# Nanobody mutations at the surface of FliT

The target is the flagellar protein FliT from Limisphaerales.

Target sequence: MTAIVDVEDFLRQWRDTTLVERQAIEAGQWDTVAACQERKEDWMRNWPVGDFDFTTAPREIRNLMEEIVALERQNYDQLTVGLENTRQQLEAIGQSRQHLRQLRRAYGGERSPAWESWS

Starting nanobody, numbered sequentially rather than by an antibody scheme: EVQLQASGGGLVQAGGSLRLSCAASGSIMIFYAMAWYRQSPGKERELVAKSNGRTPYYADSVKGRFTISNDAAKNTVDLQMNSLKPEDTAVYYCNAYVISYRRGLLSFESVWGQGTQVTVSS

Predicted starting complex, target first:
Amino acid sequence: MTAIVDVEDFLRQWRDTTLVERQAIEAGQWDTVAACQERKEDWMRNWPVGDFDFTTAPREIRNLMEEIVALERQNYDQLTVGLENTRQQLEAIGQSRQHLRQLRRAYGGERSPAWESWS
Amino acid sequence: EVQLQASGGGLVQAGGSLRLSCAASGSIMIFYAMAWYRQSPGKERELVAKSNGRTPYYADSVKGRFTISNDAAKNTVDLQMNSLKPEDTAVYYCNAYVISYRRGLLSFESVWGQGTQVTVSS
């Protein structure tokens, strides 16, 4: 059973999750980062706000949407830097194609079956 | 790489019916508003039907004859057109407003499909 929630409360939950994600990225807490992203993916699979029309959203809702998108971009940029720093550290102490491939699959140019072949 | 593909157009006699379909391919996303537009030669594109999953809107010229519907299982937006008139002759376009989340990025965007020709002969 999926509860229908108010759109503002939902967007605030998304924003709060994204702020937790930012702090976790800064602290290198990768388990927390993954949990935040998994929560957002679960929301996409079980969208909780029903038939809300975001094209005519009130100004306060539009402000929340804009804030979230900006925070997401900042987090994405920080993750990209973090993945590159980790790759460089692994290269410096010894090369392992398995370790580099695992990191790149987790956060980089991965091909995701969930985006194209989910059925 | 979301793509919308409109189909189902063709030639039909007045009084006939056609069903247009607009399908998404590529990424998984949430459709939160969708619409069908049409454009006749020499005229501006006009809104025909719009739905955000609640009470749909229809242009006065098509009320009672056209029905917009969503098929979540097929991830499609359909336009059932009954009692067609020569005035309905146009290129029909679908439009969807979508939410996507991929690679840790959330976006709200508008995507258009290719047009499909509907021709109603007298």
């Amino acid at each position: 059973m999926t509860a229908i929630v108010d759109v503002e409360d939902f967007l605030r939950q998304w924003r709060d999750t994204t702020l937790v994600e930012r702090q976790a990225i800064e602290a290198g807490q990768w388990d927390t980062v993954a949990a935040c992203q998994e929560r957002k993916e679960d929301w996409m699979r079980n969208w909780p706000v029903g038939d809300f029309d975001f094209t005519t959203a009130p100004r306060e809702i539009r402000n929340l949407m804009e804030e979230i998108v900006a925070l997401e971009r900042q987090n994405y940029d920080q993750l990209t830097v973090g993945l590159e720093n980790t790759r460089q550290q692994l290269e410096a102490i010894g090369q392992s194609r398995q370790h580099l491939r695992q990191l790149r699959r987790a956060y980089g140019g991965e091909r995701s079956p969930a985006w194209e072949s989910w059925s | 790489e979301v793509q919308l593909q409109a189909s189902g157009g063709g030639l039909v006699q007045a009084g006939g019916s056609l069903r247009l379909s607009c399908a998404a391919s590529g990424s998984i996303m949430i459709f939160y508003a969708m619409a069908w537009y049409r454009q006749s030669p020499g005229k501006e594109r006009e809104l025909v039907a719009k739905s955000n999953g609640r009470t749909p809107y229809y242009a006065d010229s098509v009320k009672g004859r056209f029905t917009i519907s969503n098929d979540a299982a097929k991830n499609t937006v359909d336009l059932q057109m009954n009692s067609l008139k020569p005035e309905d002759t146009a290129v029909y376009y679908c439009n969807a407003y979508v939410i996507s989340y991929r690679r840790g990025l959330l976006s709200f965007e508008s995507v258009w499909g290719q047009g499909t020709q509907v021709t109603v002969s007298s």

All structures and binding outcomes here are predictions from modeled interfaces, not measurements.

## CDR1 and CDR3 against the target's loop and helices

The nanobody double mutant Y32W and Y101H is predicted to be severely damaging relative to the starting design, our first incumbent. In CDR1, Y32 lies against the target's loop residues D53, F54 and T55, while Y101 in CDR3 rests on its helical residues W14, K40, E41 and M44. Tryptophan adds bulk and histidine offers a smaller, more polar ring, but either could explain why the mutant has no reliable pose.

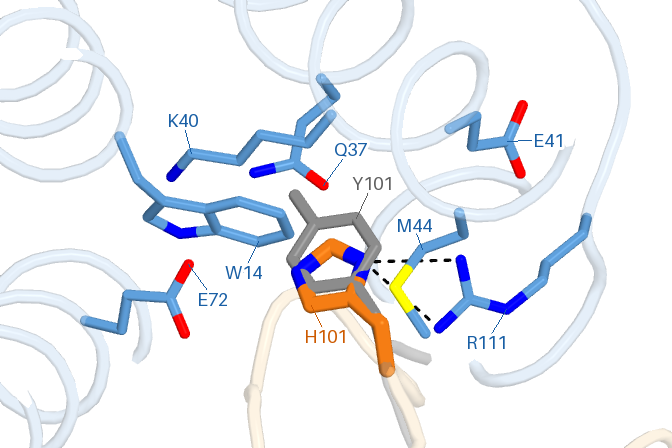
Y101H near target W14, K40, E41 and M44, with the old side chain gray, the new one orange and target residues blue. The close-ups each come from a single predicted structure, whose polar contacts are dashed; a bond that most other predictions lack is treated as absent in the text.

With I30F in CDR1, the nanobody is predicted to bind far more weakly. The isoleucine sits against target M44 and W47, and the phenylalanine mutant cannot be placed with confidence. Both side chains are hydrophobic, so the likely problem is the ring's size or shape.

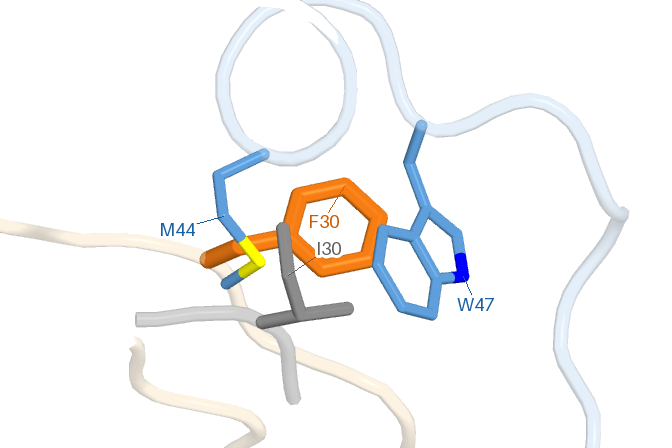
I30F beside target M44 and W47.

Y101K is predicted to be neutral, and the incumbent stays. The lysine keeps none of the tyrosine's contacts with target W14, K40, E41 and M44, and the nanobody adopts a different pose. This result therefore does not show that lysine can do the ring's job in the original site.

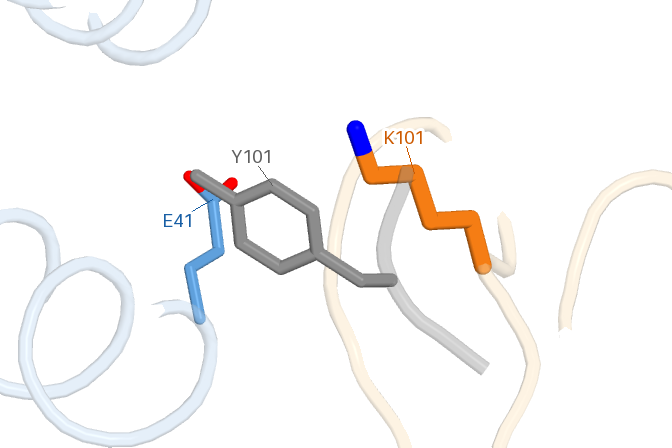
Y101K near target E41, with the old binder laid onto the new pose.

Y32S is predicted to be advantageous and becomes the incumbent. Where tyrosine lay across target D53, F54 and T55, serine touches F54 and hydrogen-bonds to the backbone of F52 and F54. Nanobody Y97 also gains contact with target F54, while I99 loses M44, and L106 trades packing on target E72 for a hydrogen bond from its own backbone. A short polar side chain probably lets CDR1 approach the target's loop closely enough to bond with its main chain.

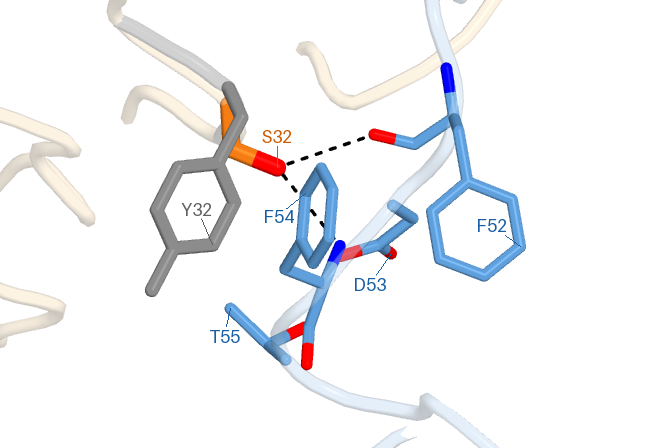
Y32S beside target F52, D53, F54 and T55.

Together, M34Y and Y101F are predicted to bind more tightly, and both pass into the incumbent. Neither methionine nor tyrosine at CDR1 position 34 makes a lasting target contact, and F101 covers the same target residues as before: W14, K40, E41 and M44. The nonpolar surfaces there, including the stems of the charged side chains, may suit a ring without a hydroxyl. However, the contacts do not explain the gain, and neither mutation can take sole credit.

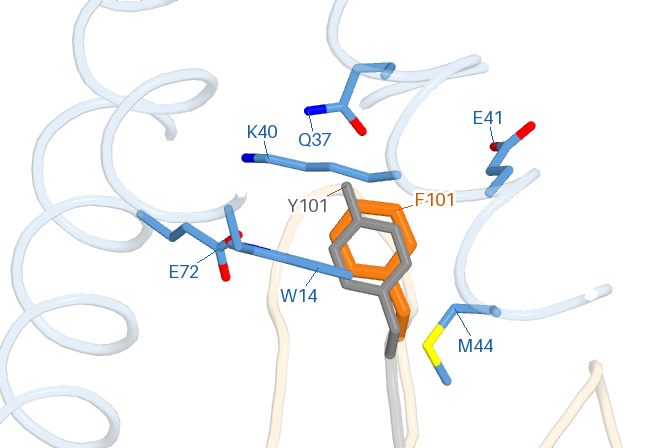
Y101F among target W14, K40, E41 and M44.

## The rim of the interface and the loop around target F54

R102S in CDR3 is predicted to be tolerated, with no gain to carry forward. Neither residue engages the target consistently, which suggests that the arginine's length and charge contribute little.

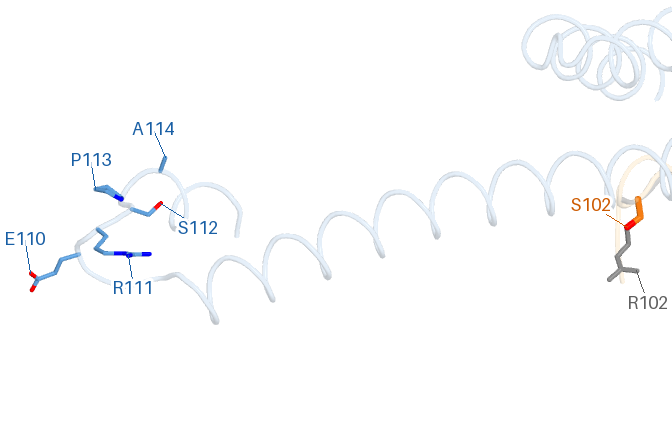
R102S with target residues E110 through A114.

Pairing S32K with G104S is predicted to be strongly deleterious. The incumbent's S32 bonds to the backbone of target F52 and F54, whereas G104 in CDR3 only grazes target Q37 and E72. The mutant has no dependable pose. A long lysine seems ill suited to serine's close approach, though replacing the flexible glycine could also contribute.

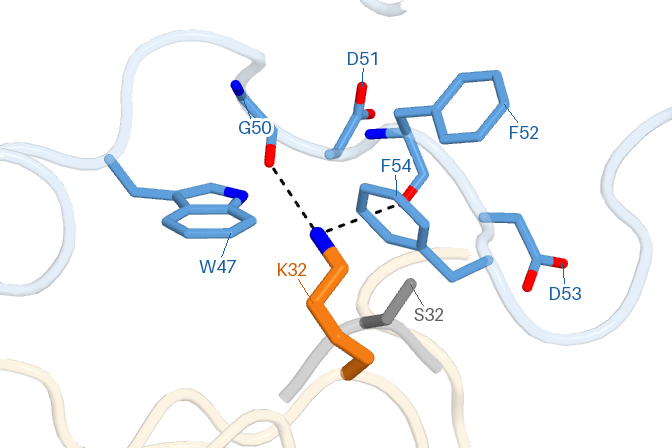
S32K near target W47, F52, D53 and F54.

The CDR1 mutation S27R is predicted to be neutral and is not kept. Position 27 has no persistent target contact before or after, so the added positive charge apparently finds no useful partner.

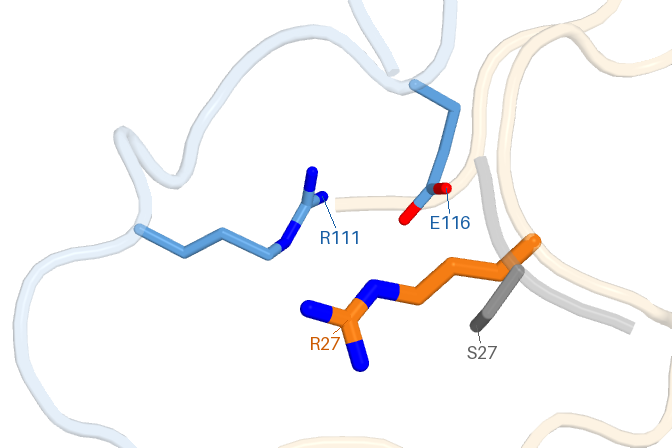
S27R with target R111 and E116.

For Y97W in CDR3, the predicted effect is severely damaging. Tyrosine contacts target F54 and T55, but tryptophan retains only T55, and nanobody S32 also stops packing against F54. The larger ring appears to disturb the way both CDRs meet that target phenylalanine.

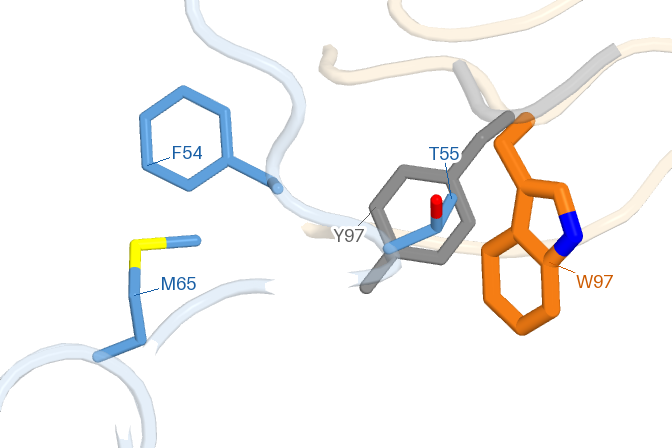
Y97W beside target F54, T55 and M65.

L106I in CDR3 is predicted to be tolerated, leaving the incumbent unchanged. Like leucine, isoleucine rests on target W14 and hydrogen-bonds to E72 through its backbone. It also packs against E72, but an added contact need not improve predicted binding. The site seems to accept either branching of this hydrophobic side chain.

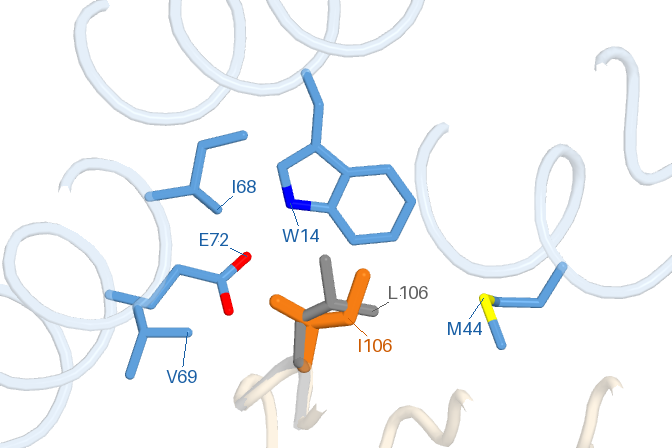
L106I near target W14, M44 and E72.

The M29A mutant is predicted to bind more tightly and takes over as the incumbent. This CDR1 position makes no stable target contact with either side chain, so the contacts leave the gain unexplained. An indirect effect on the shape of CDR1 is possible.

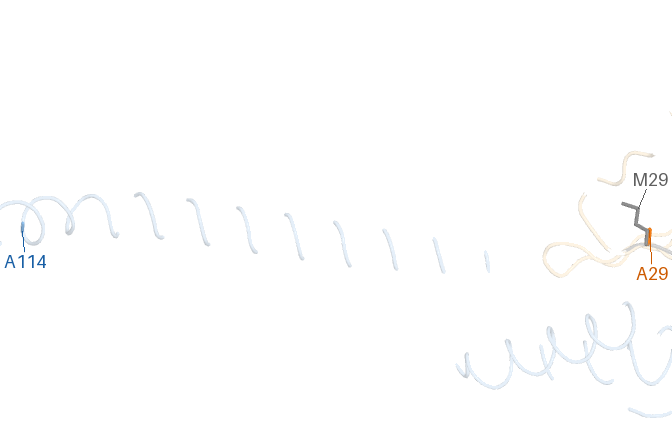
M29A with target A114.

## The helical face and the adjoining loop

Combining I30Y and L106K is predicted to be highly deleterious. In the incumbent, I30 leans on target W47, and L106 contacts target W14 and bonds to E72. No trustworthy pose emerges for the mutant. Tyrosine repeats the aromatic bulk of I30F, while lysine brings charge to a hydrophobic contact, so either may be responsible.

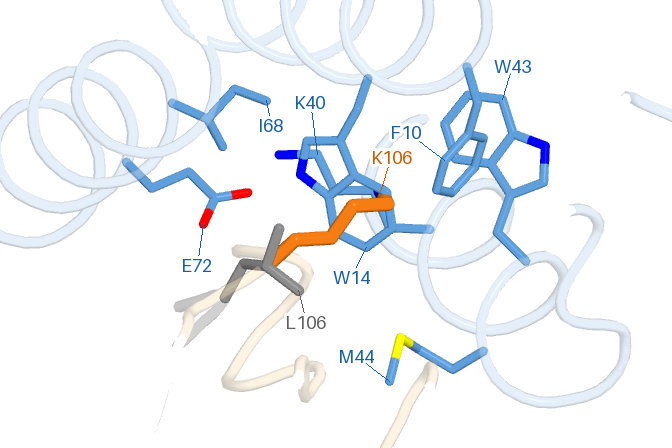
L106K near target W14, K40 and E72, with the mutant laid onto the earlier design's pose.

G104Y is predicted to bind more weakly, so glycine stays. Glycine merely brushes target Q37 and E72, whereas tyrosine packs against Q37, Y76 and L79, and nanobody I28 gains contact with target M44. These extra contacts do not account for the loss. One possibility is that CDR3 depends on glycine's backbone freedom here.

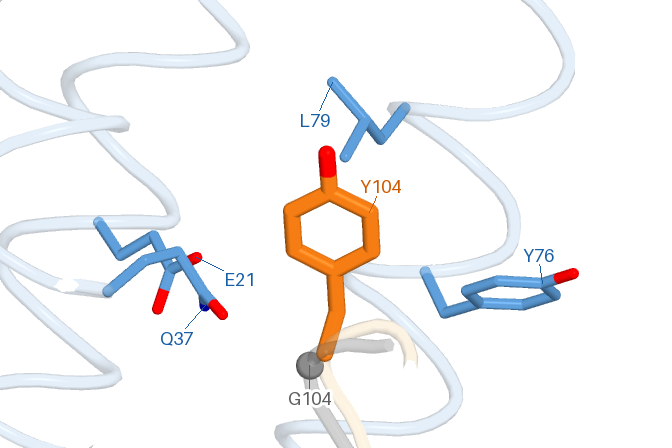
G104Y beside target Q37, Y76 and L79.

S32D together with G104Q is predicted to be severely damaging. The mutant lacks a credible pose, so nothing visibly replaces serine's bonds to target F52 and F54 or glycine's light touch on Q37 and E72. Aspartate cannot donate a hydrogen bond as serine does, and it brings negative charge near target D53. Losing the glycine may also matter, and the two effects cannot be separated.

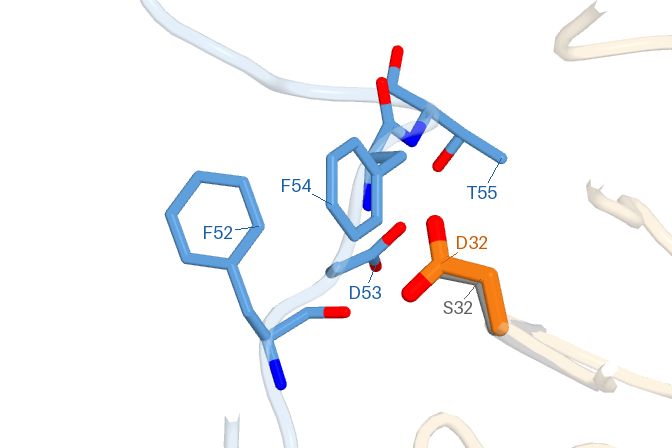
S32D near target F52, D53 and F54, with the mutant laid onto the earlier design's pose.

Predicted binding is much weaker for F108Y in CDR3. The phenylalanine nestles against target F54, M65 and V69, a hydrophobic patch where loop meets helix, and the tyrosine mutant cannot be positioned reliably. The added hydroxyl probably lacks either room or a hydrogen-bonding partner.

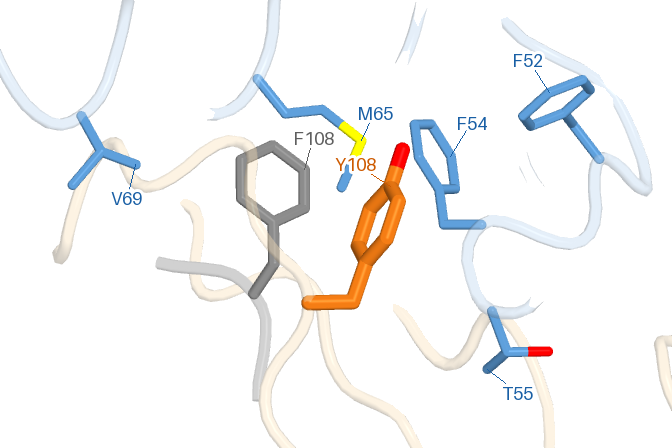
F108Y near target F54, M65 and V69, with the mutant laid onto the earlier design's pose.

The pair Y97M and F101H is predicted to be strongly deleterious. It replaces the ring on target F54 and T55 with a flexible chain, and the ring on W14, K40, E41 and M44 with a smaller, polar one. The resulting pose is too uncertain to interpret. Both mutants with H101 fare badly, but each carries a second mutation, so histidine's own effect remains unknown.

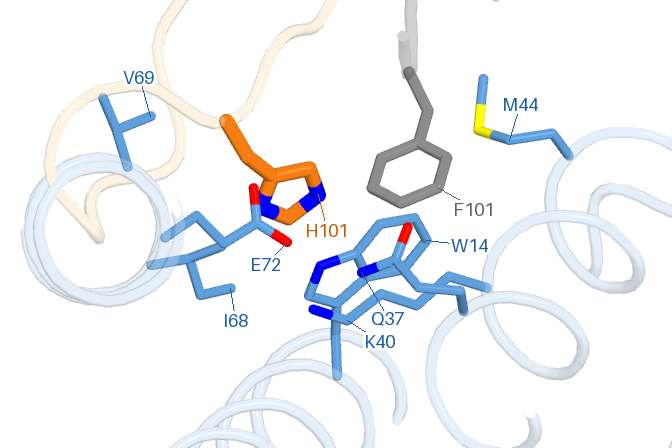
F101H near target W14, K40 and M44, with the mutant laid onto the earlier design's pose.

L106E is predicted to be highly damaging. Leucine contacts target W14 and bonds through its backbone to E72, while the glutamate mutant finds no convincing pose. A carboxylate would plausibly suit the aromatic surface poorly and repel E72. With isoleucine tolerated, this points to a preference for an uncharged, hydrophobic side chain.

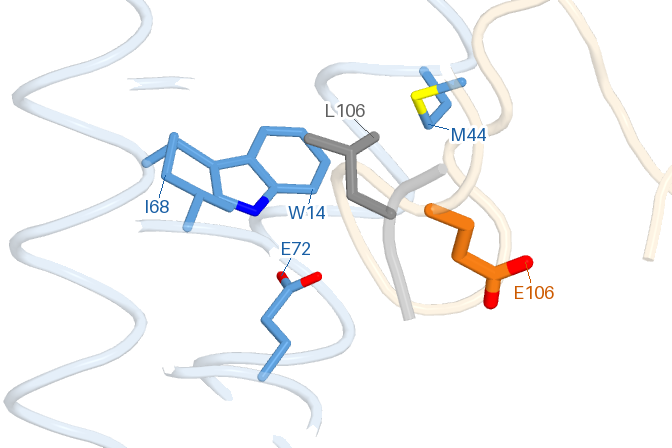
L106E near target W14 and E72, with the mutant laid onto the earlier design's pose.

## The complete interface

The best design carries M29A, Y32S, M34Y and Y101F. Its interface is modeled with confidence, and it is predicted to bind far more tightly than the starting nanobody.

Its sequence is: EVQLQASGGGLVQAGGSLRLSCAASGSIAIFSAYAWYRQSPGKERELVAKSNGRTPYYADSVKGRFTISNDAAKNTVDLQMNSLKPEDTAVYYCNAYVISFRRGLLSFESVWGQGTQVTVSS

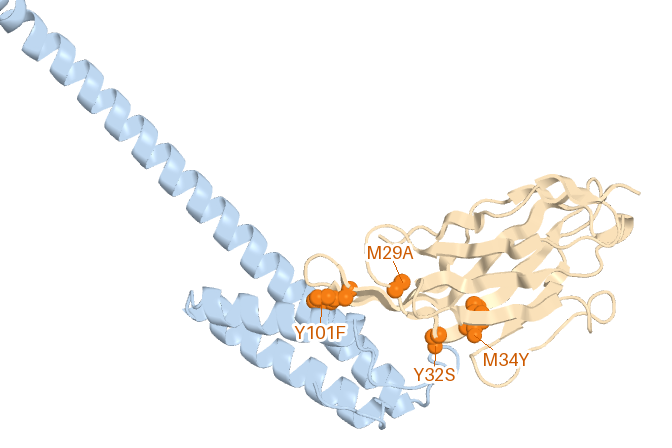
The final complex, with the target pale blue, the nanobody pale orange and side chains that differ from the start shown as orange spheres.

Along the target's loop, the predictions favor a small hydrogen-bonding serine at nanobody position 32, facing the backbone of F52 and F54. Around it, nanobody Y97 covers target F54 and T55, I99 meets W47 and F54, and I30 rests on W47. In CDR2, N52 hydrogen-bonds to target D53 and R54 to the backbone of target D51, though neither position is tested by mutation.

On the helices, the predictions favor nonpolar side chains: nanobody F101 over target W14, K40, E41 and M44, leucine or isoleucine at 106 against W14, and F108 on the patch formed by M65, V69 and the loop's F54. Nanobody L105 and I28, both untested, extend the interface to target E72, R73 and Y76 and to R45, respectively.

The predictions argue against aromatic bulk at nanobody position 30, tryptophan at 97, tyrosine at 104, negative charge at 106 and a hydroxyl at 108. Large or charged residues at 32 also look unfavorable, although that evidence comes only from double mutants. Overall, the modeled target favors closely fitted hydrophobic side chains and hydrogen bonds to its loop over added bulk.